Q: The target is the bacterial transcriptional repressor SdpR.

Target sequence: MNEVFKALSDPTRRRILQLLGRGELTAGELSTHFDMSKPSMSHHFSVLKEADLVSSRREGQQIYYALNTTVLQDVMSRIWDLFGGPSEKGGGT

Starting minibinder: SRRIRELIRALRELRAPVRRGVQRRFAKIERIQRRLAAAPPGSREAKRLRNALIDAYYDTTDHAVAADEQIEALERELREELAQ

Predicted complex (target, then binder):
Amino acid sequence: MNEVFKALSDPTRRRILQLLGRGELTAGELSTHFDMSKPSMSHHFSVLKEADLVSSRREGQQIYYALNTTVLQDVMSRIWDLFGGPSEKGGGT
Amino acid sequence: SRRIRELIRALRELRAPVRRGVQRRFAKIERIQRRLAAAPPGSREAKRLRNALIDAYYDTTDHAVAADEQIEALERELREELAQ
Repeated sequence: MNEVFKALSDPTRRRILQLLGRGELTAGELSTHFDMSKPSMSHHFSVLKEADLVSSRREGQQIYYALNTTVLQDVMSRIWDLFGGPSEKGGGT
Repeated sequence: SRRIRELIRALRELRAPVRRGVQRRFAKIERIQRRLAAAPPGSREAKRLRNALIDAYYDTTDHAVAADEQIEALERELREELAQ
């Protein structure tokens, strides 16, 4: 839980996740949206991947990243459990 | 002791507005999810709603992170008082 909060606390990583909301993108495609060095971008991808907020696959010489929406929903559920209300839940998630 | 009671009260008073803020944000998320479910798959509206949903997730996370930092500070202080 703390690892996911740390991953989501950075504006650059949140922007990466926003871009991935539209579909899978390569590391190169994501990098065009930021004015950063390759090592800096690689660090951000690594943090997101370690938090399981994105998945990656290699196809040829390209690395593709995809948003892990199940993990994002789990993060929201945990925020609700910590802060959102009592044990009495009404309706859906 | 008096300080322990003050910290417990401060935690309670901090948690209430945090909870209301989370509840408002989840209500917004639920509205976006319902609209997304009704939107044609692959449409421009569905794309817009997915972006709005991710933005709402980030706003909720920012709120929770800020709240967690404040609550942990008070809880740490309470633990120190209880250890004396």

A: All structures and binding outcomes here are computed predictions, not assay measurements.

Q: What does I54Y do to the starting binder?

A: Predicted binding is improved. Ile54 lies against the target's Gln18, whereas Tyr54 reaches its Gly21, Leu67 and Leu72, and binder Thr61 picks up target Ile79. The larger ring plausibly covers this nonpolar patch better. This design becomes the template, the best so far, on which further substitutions are made.

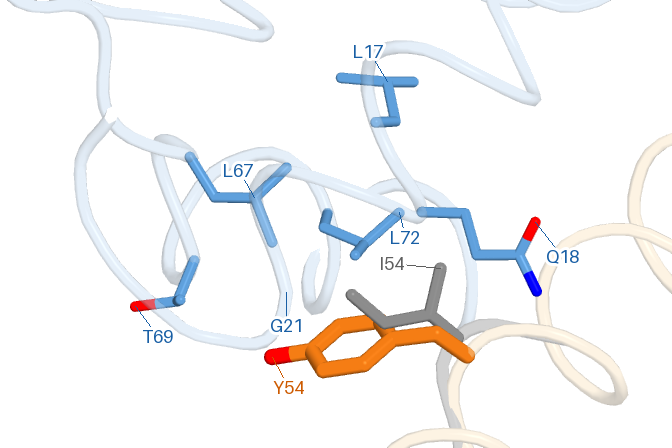
I54Y near target Gly21, Leu67 and Leu72, with the old side chain gray, the new one orange and target residues blue. Throughout, dashed lines are the polar contacts of just the one model drawn; some don't hold up in repeat predictions, and the text doesn't count them.

Q: What about F26L with A64W?

A: The modelled interaction gets much weaker, and no reliable binding pose emerges. In the template, Phe26 on the first helix meets target Met76 and Trp80, while Ala64 on the second meets target Ile79 and Phe83. Shrinking one side chain or enlarging the other could spoil the fit.

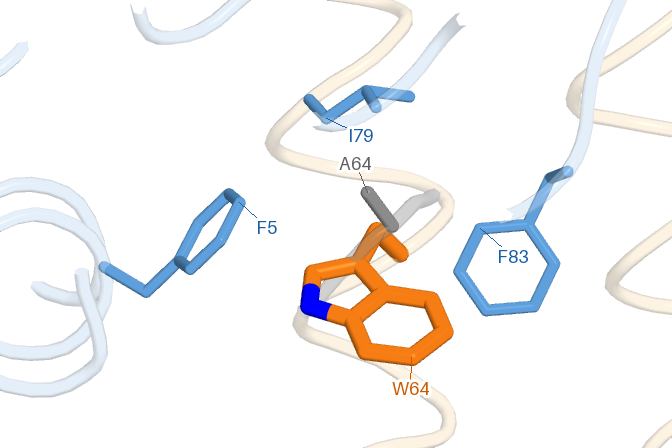
A64W beside target Phe5, Ile79 and Phe83.

Q: How does R19D with Y57V fare?

A: It comes out far behind in the prediction, with no dependable placement. Binder Arg19 normally rests on target Phe83 and Gly84, and binder Tyr57 on target Leu72 and Met76. Both replacements are shorter and one reverses a charge, so either could be responsible.

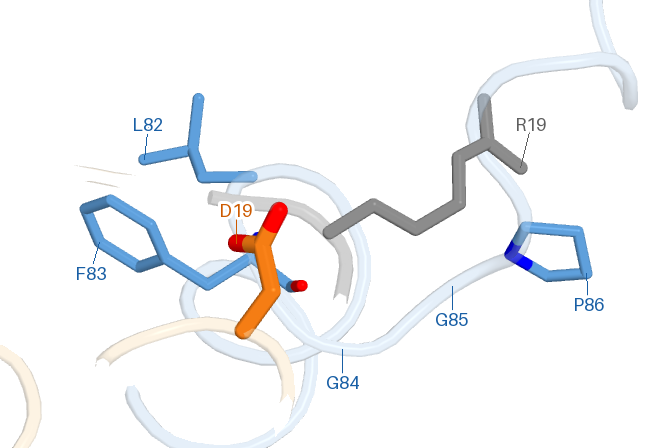
R19D near target Phe83, Gly84 and Gly85.

Q: And T60W together with T61M?

A: Predicted binding is greatly reduced, and the complex is too uncertain to read. The template's Thr60 touches target Met76 and Ile79, and its Thr61 touches target Leu8 and Ile79. Added bulk may hold the helices apart, though this pair cannot show which substitution matters.

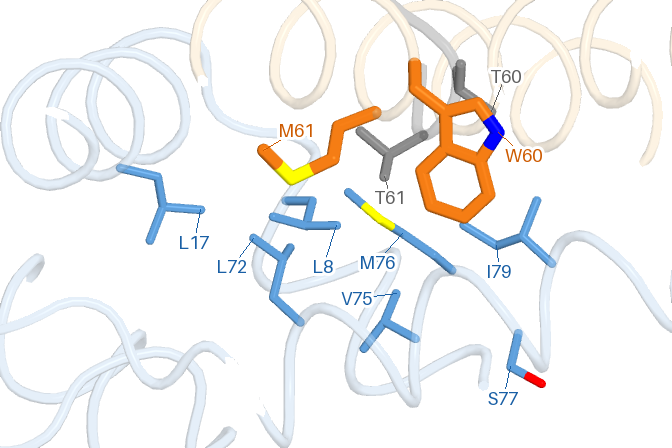
T60W and T61M among target Leu8, Met76 and Ile79.

Q: What happens with R15W and F26N?

A: This design falls far behind in the prediction and has no trustworthy pose. Binder Arg15 only grazes target Leu82, while binder Phe26 covers target Met76 and Trp80. A small polar asparagine seems poorly suited to that greasy surface, but the new tryptophan may contribute too.

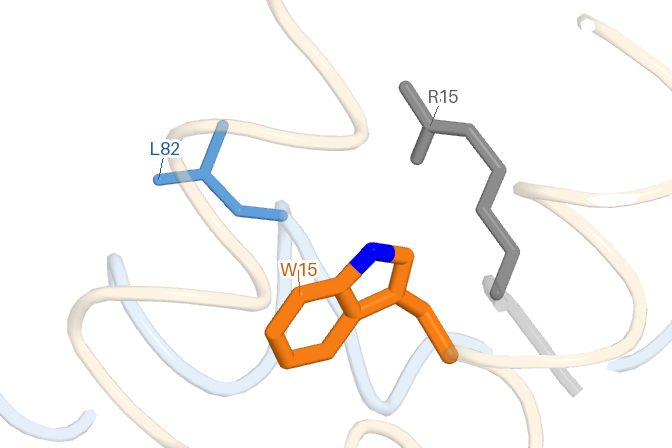
R15W near target Leu82, with the variant laid onto the template's pose.

Q: What about F26V with D55F?

A: The modelled interaction is much weaker, with no convincing arrangement of the chains. Valine removes the ring facing target Met76 and Trp80, and phenylalanine cannot reproduce the hydrogen bond from binder Asp55 to target Gln18. Either loss might count.

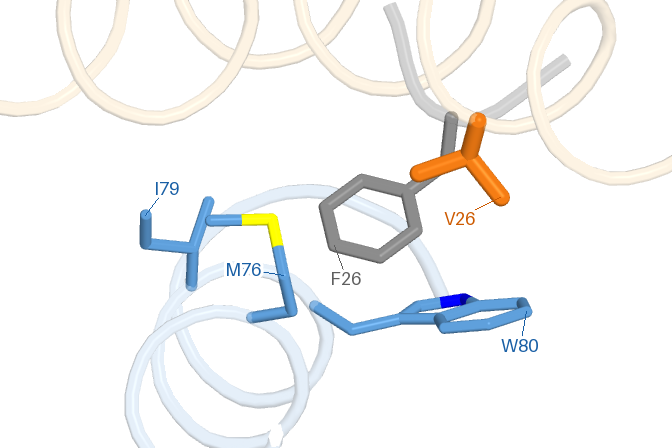
F26V beside target Met76, Ile79 and Trp80.

Q: How do E13R and Y54I compare with the template?

A: Predicted binding is reduced. Binder position 13 has no stable target contact either way. Ile54 keeps target Leu67 but gives up Gly21 and Leu72, and binder Thr61 loses target Ile79. Undoing the earlier tyrosine substitution is the likelier cause, although a charge effect remains possible.

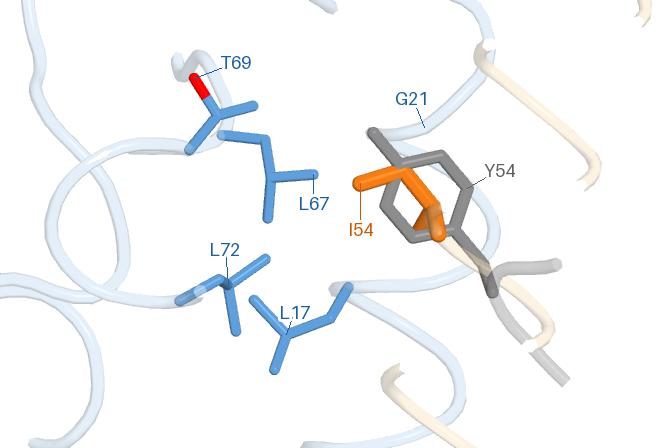
Y54I near target Gly21, Leu67 and Leu72.

Q: What comes of V22Q with A64V?

A: It lands far behind in the prediction, without a credible bound structure. The template's Val22 and Ala64 both press against target Ile79 and Phe83, and Val22 also meets target Gly84. A polar amide, extra bulk or both may disturb this hydrophobic cluster.

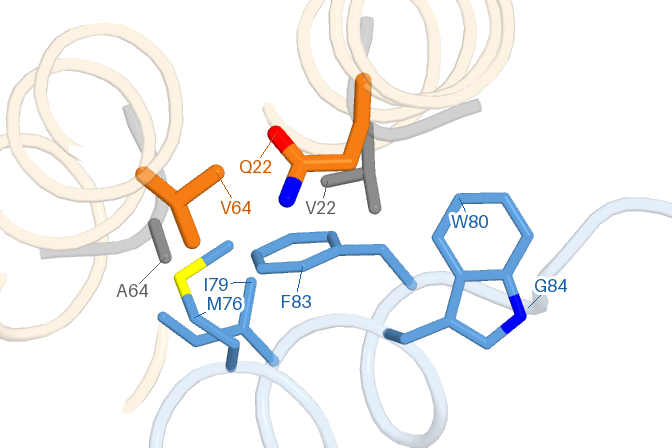
V22Q and A64V around target Ile79, Phe83 and Gly84.

Q: And D68S alone?

A: Predicted binding is essentially unchanged. Binder Asp68 just brushes target Phe83, while Ser68 sits against target Phe5. Trading the charge for a small side chain apparently offers little, so the template keeps Asp68.

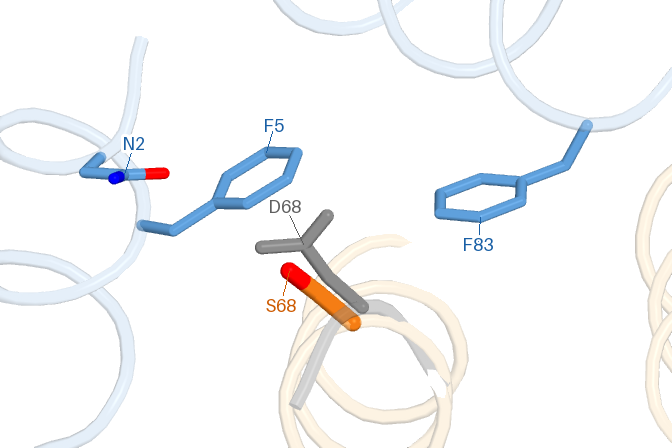
D68S near target Asn2, Phe5 and Phe83.

Q: What does A64W do by itself?

A: The modelled interaction gets weaker. Trp64 retains alanine's contacts with target Ile79 and Phe83 and adds Phe5, but binder Thr61 loses target Ile79. The large ring may crowd its neighbours, so touching more of the target need not mean fitting it better.

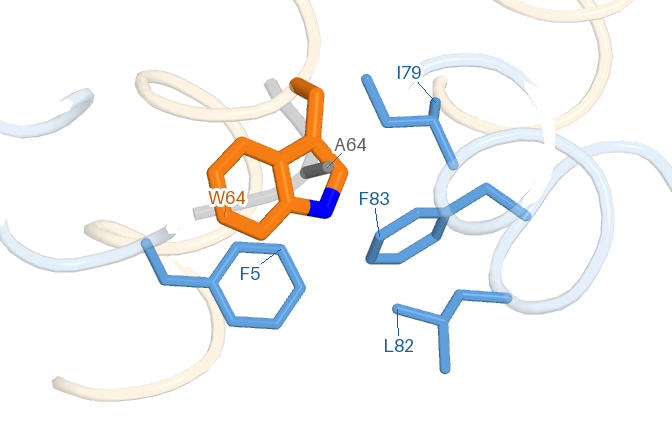
A64W among target Phe5, Ile79, Leu82 and Phe83.

Q: How about R19L with E72H?

A: That design comes out behind in the prediction. Leu19 keeps target Gly84 but loses the Phe83 contact that arginine makes. Binder Glu72 skims target Met1, His72 has no lasting contact, and binder Thr61 parts from target Ile79. Arginine's reach may matter, but it is not tested alone.

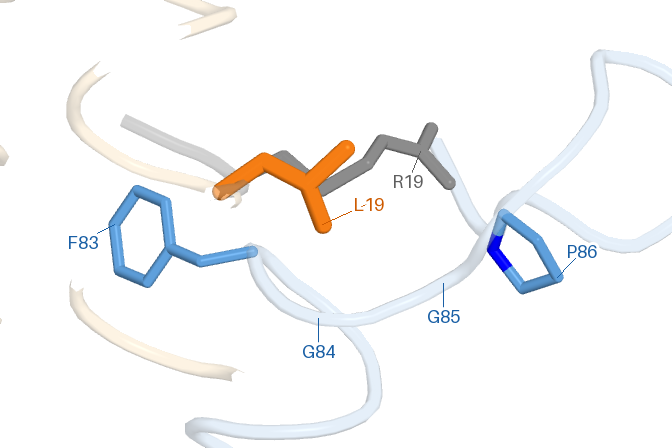
R19L beside target Phe83, Gly84 and Gly85.

Q: What is the result of F26Y?

A: It is about level with the template in the prediction and is not carried forward. Tyr26 still lies on target Met76 and Trp80 and adds a hydrogen bond to the Met76 backbone, while binder Asp68 gains target Phe5. The ring seems to do the work, with the new bond perhaps only repaying the cost of taking a hydroxyl out of water.

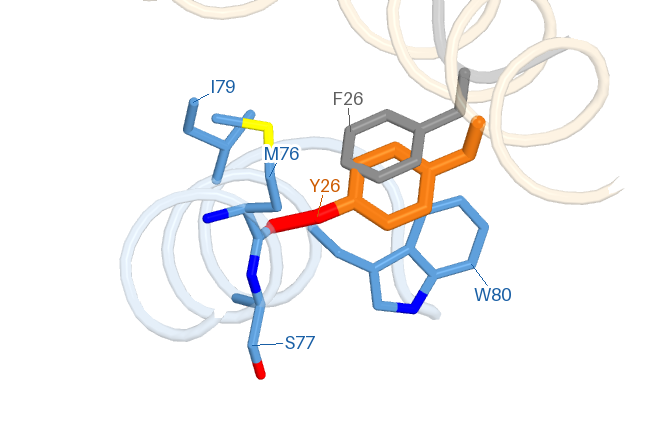
F26Y next to target Met76 and Trp80.

Q: And T60W on its own?

A: Predicted binding is sharply reduced, leaving no reliable pose. Binder Thr60 sits against target Met76 and Ile79, where there is probably no room for tryptophan. This substitution alone could account for the earlier result with T61M.

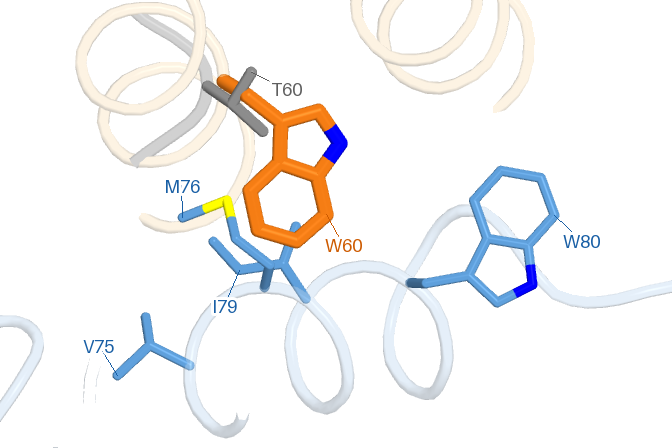
T60W near target Met76 and Ile79, with the variant laid onto the template's pose.

Q: What does T61L do?

A: The modelled interaction gets stronger. Binder Thr61 touches target Leu8 and Ile79, whereas Leu61 touches Leu8 and Arg14. Binder Asp55 also gains a salt bridge to target Arg22, and binder Val65 meets target Arg14. Leucine may suit these largely nonpolar surroundings and settle the helix differently. It joins Tyr54 in the template.

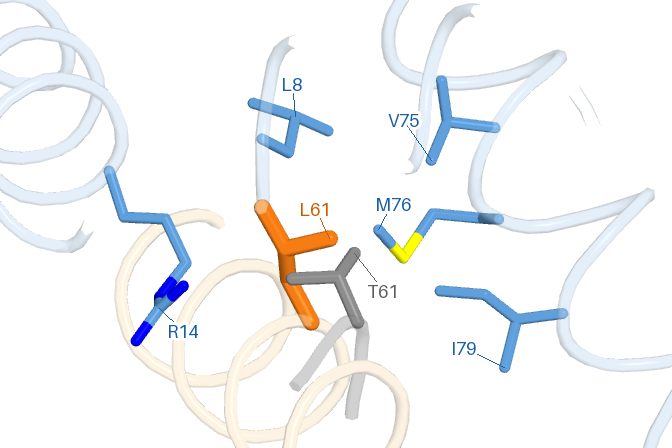
T61L among target Leu8, Arg14 and Ile79.

Q: How does D62T with D68H turn out?

A: It comes out ahead in the prediction, and both substitutions enter the template. Binder Asp62's salt bridge to target Arg14 gives way to a faint threonine contact, while His68 rests on target Phe5 instead of brushing Phe83. Binder Val65 gains target Leu8, and binder Val22 loses target Ile79. Ring packing may outweigh the lost charge pair, but neither substitution can be credited separately.

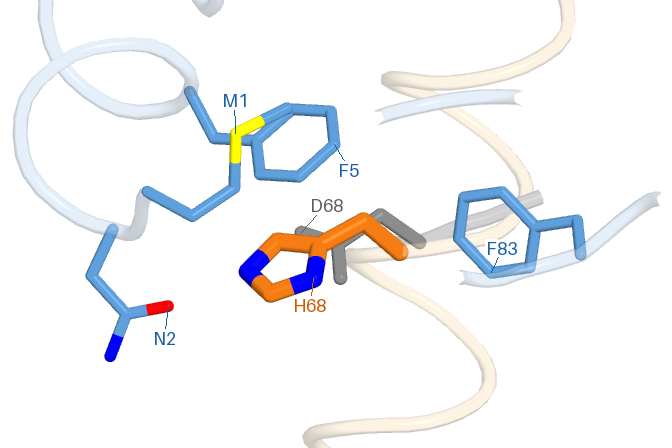
D68H near target Asn2, Phe5 and Phe83.

Q: What about R19M with H68Y?

A: Predicted binding is reduced. Met19 keeps target Phe83 but drops Gly84, and Tyr68 touches target Phe83 as well as Phe5. Binder Arg15 gains a hydrogen bond to the backbone of target Leu82 and binder Val22 regains target Ile79, while binder Leu61 loses target Leu8. These mixed changes do not clearly explain the decline.

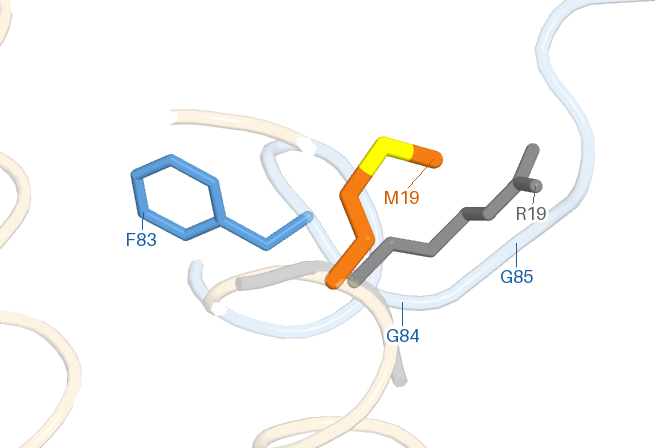
R19M beside target Phe83, Gly84 and Gly85.

Q: And Y54I combined with Y58I?

A: Predicted binding is roughly unchanged, so the template stands. Ile54 holds target Gly21 and Leu67 but loses Leu72, and Ile58 exchanges target Arg14 for Leu17 while keeping Gln18. The binder's Val22 and Tyr57 gain target Ile79 and Gln73, respectively. Those additions may offset the loss of the ring at position 54.

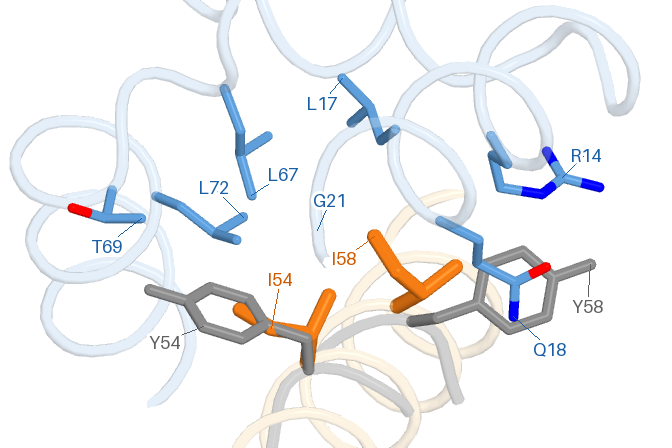
Y54I and Y58I near target Leu17, Gln18, Gly21 and Leu67.

Q: What happens with F26L and L61M?

A: The modelled interaction weakens. Leu26 still meets target Met76 and Trp80, and Met61 adds target Leu17 to the Leu8 and Met76 that Leu61 now touches. The binder's Val22 and Thr60 gain target Ile79, but its Tyr57 loses target Leu72 and its Val65 loses target Phe5. Leucine may fill the space at 26 less well than a ring, though methionine could share the blame.

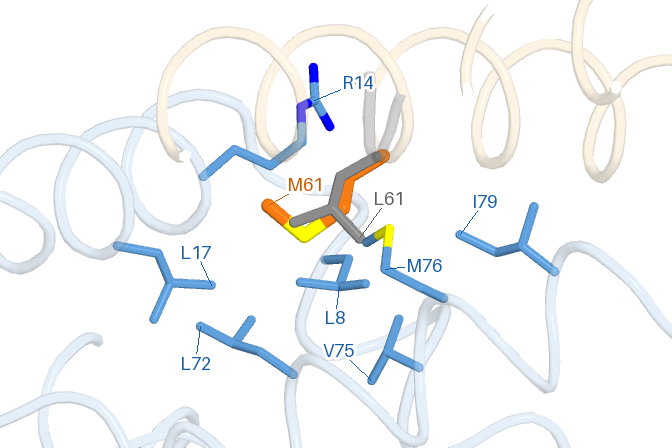
L61M among target Leu8, Leu17 and Met76.

Q: How does I8R with Y58H fare?

A: Predicted binding is improved, and both substitutions are kept. Binder position 8 makes no persistent target contact before or after. His58 lies against target Arg14 and Gln18 just as Tyr58 does, and binder Leu61 loses target Leu8. The contacts do not explain the gain or show which substitution supplies it.

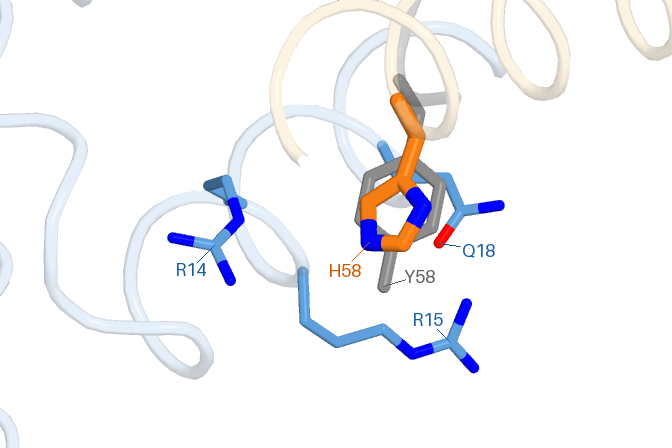
Y58H beside target Arg14, Arg15 and Gln18.

Q: Which design is best overall?

A: The one carrying I8R, I54Y, Y58H, T61L, D62T and D68H, which is far ahead of the starting binder in the prediction.

Its sequence: SRRIRELRRALRELRAPVRRGVQRRFAKIERIQRRLAAAPPGSREAKRLRNALYDAYHDTLTHAVAAHEQIEALERELREELAQ

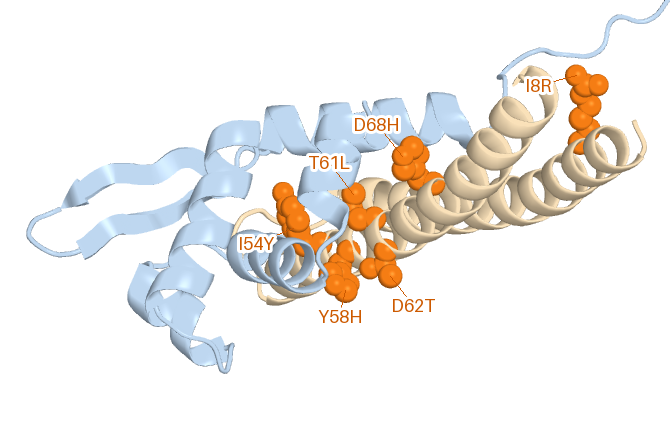
The final complex, with the target pale blue, the binder pale orange and side chains that differ from the start as orange spheres.

Q: What does this target want from a binder?

A: The predictions favor close hydrophobic packing over the target's Met76, Ile79, Trp80 and Phe83. The binder's first helix supplies Val18, Val22 and a ring at 26, where phenylalanine and tyrosine do about equally well. Its Arg19 lies along target Phe83 and Gly84, and its Gln23 hydrogen bonds to that glycine's backbone.

On the binder's second helix, they favor small residues at 60 and 64, leucine at 61, and tyrosine at 54 against target Gly21, Leu67 and Leu72, although isoleucine there is tolerated alongside Y58I. Binder Tyr57 covers target Leu72 and Met76, while binder Val65 and His68 cover target Phe5. Polar partners line the edge: binder Asp55 with target Gln18 and Arg22, binder His58 and Thr62 with target Arg14, and binder His68 with target Asn2.

The predictions disfavor tryptophan at binder position 64 and especially at 60. Designs that remove the ring at 26, replace Arg19, shorten Tyr57 or make Val22 polar also fall behind, though that evidence comes only from paired substitutions.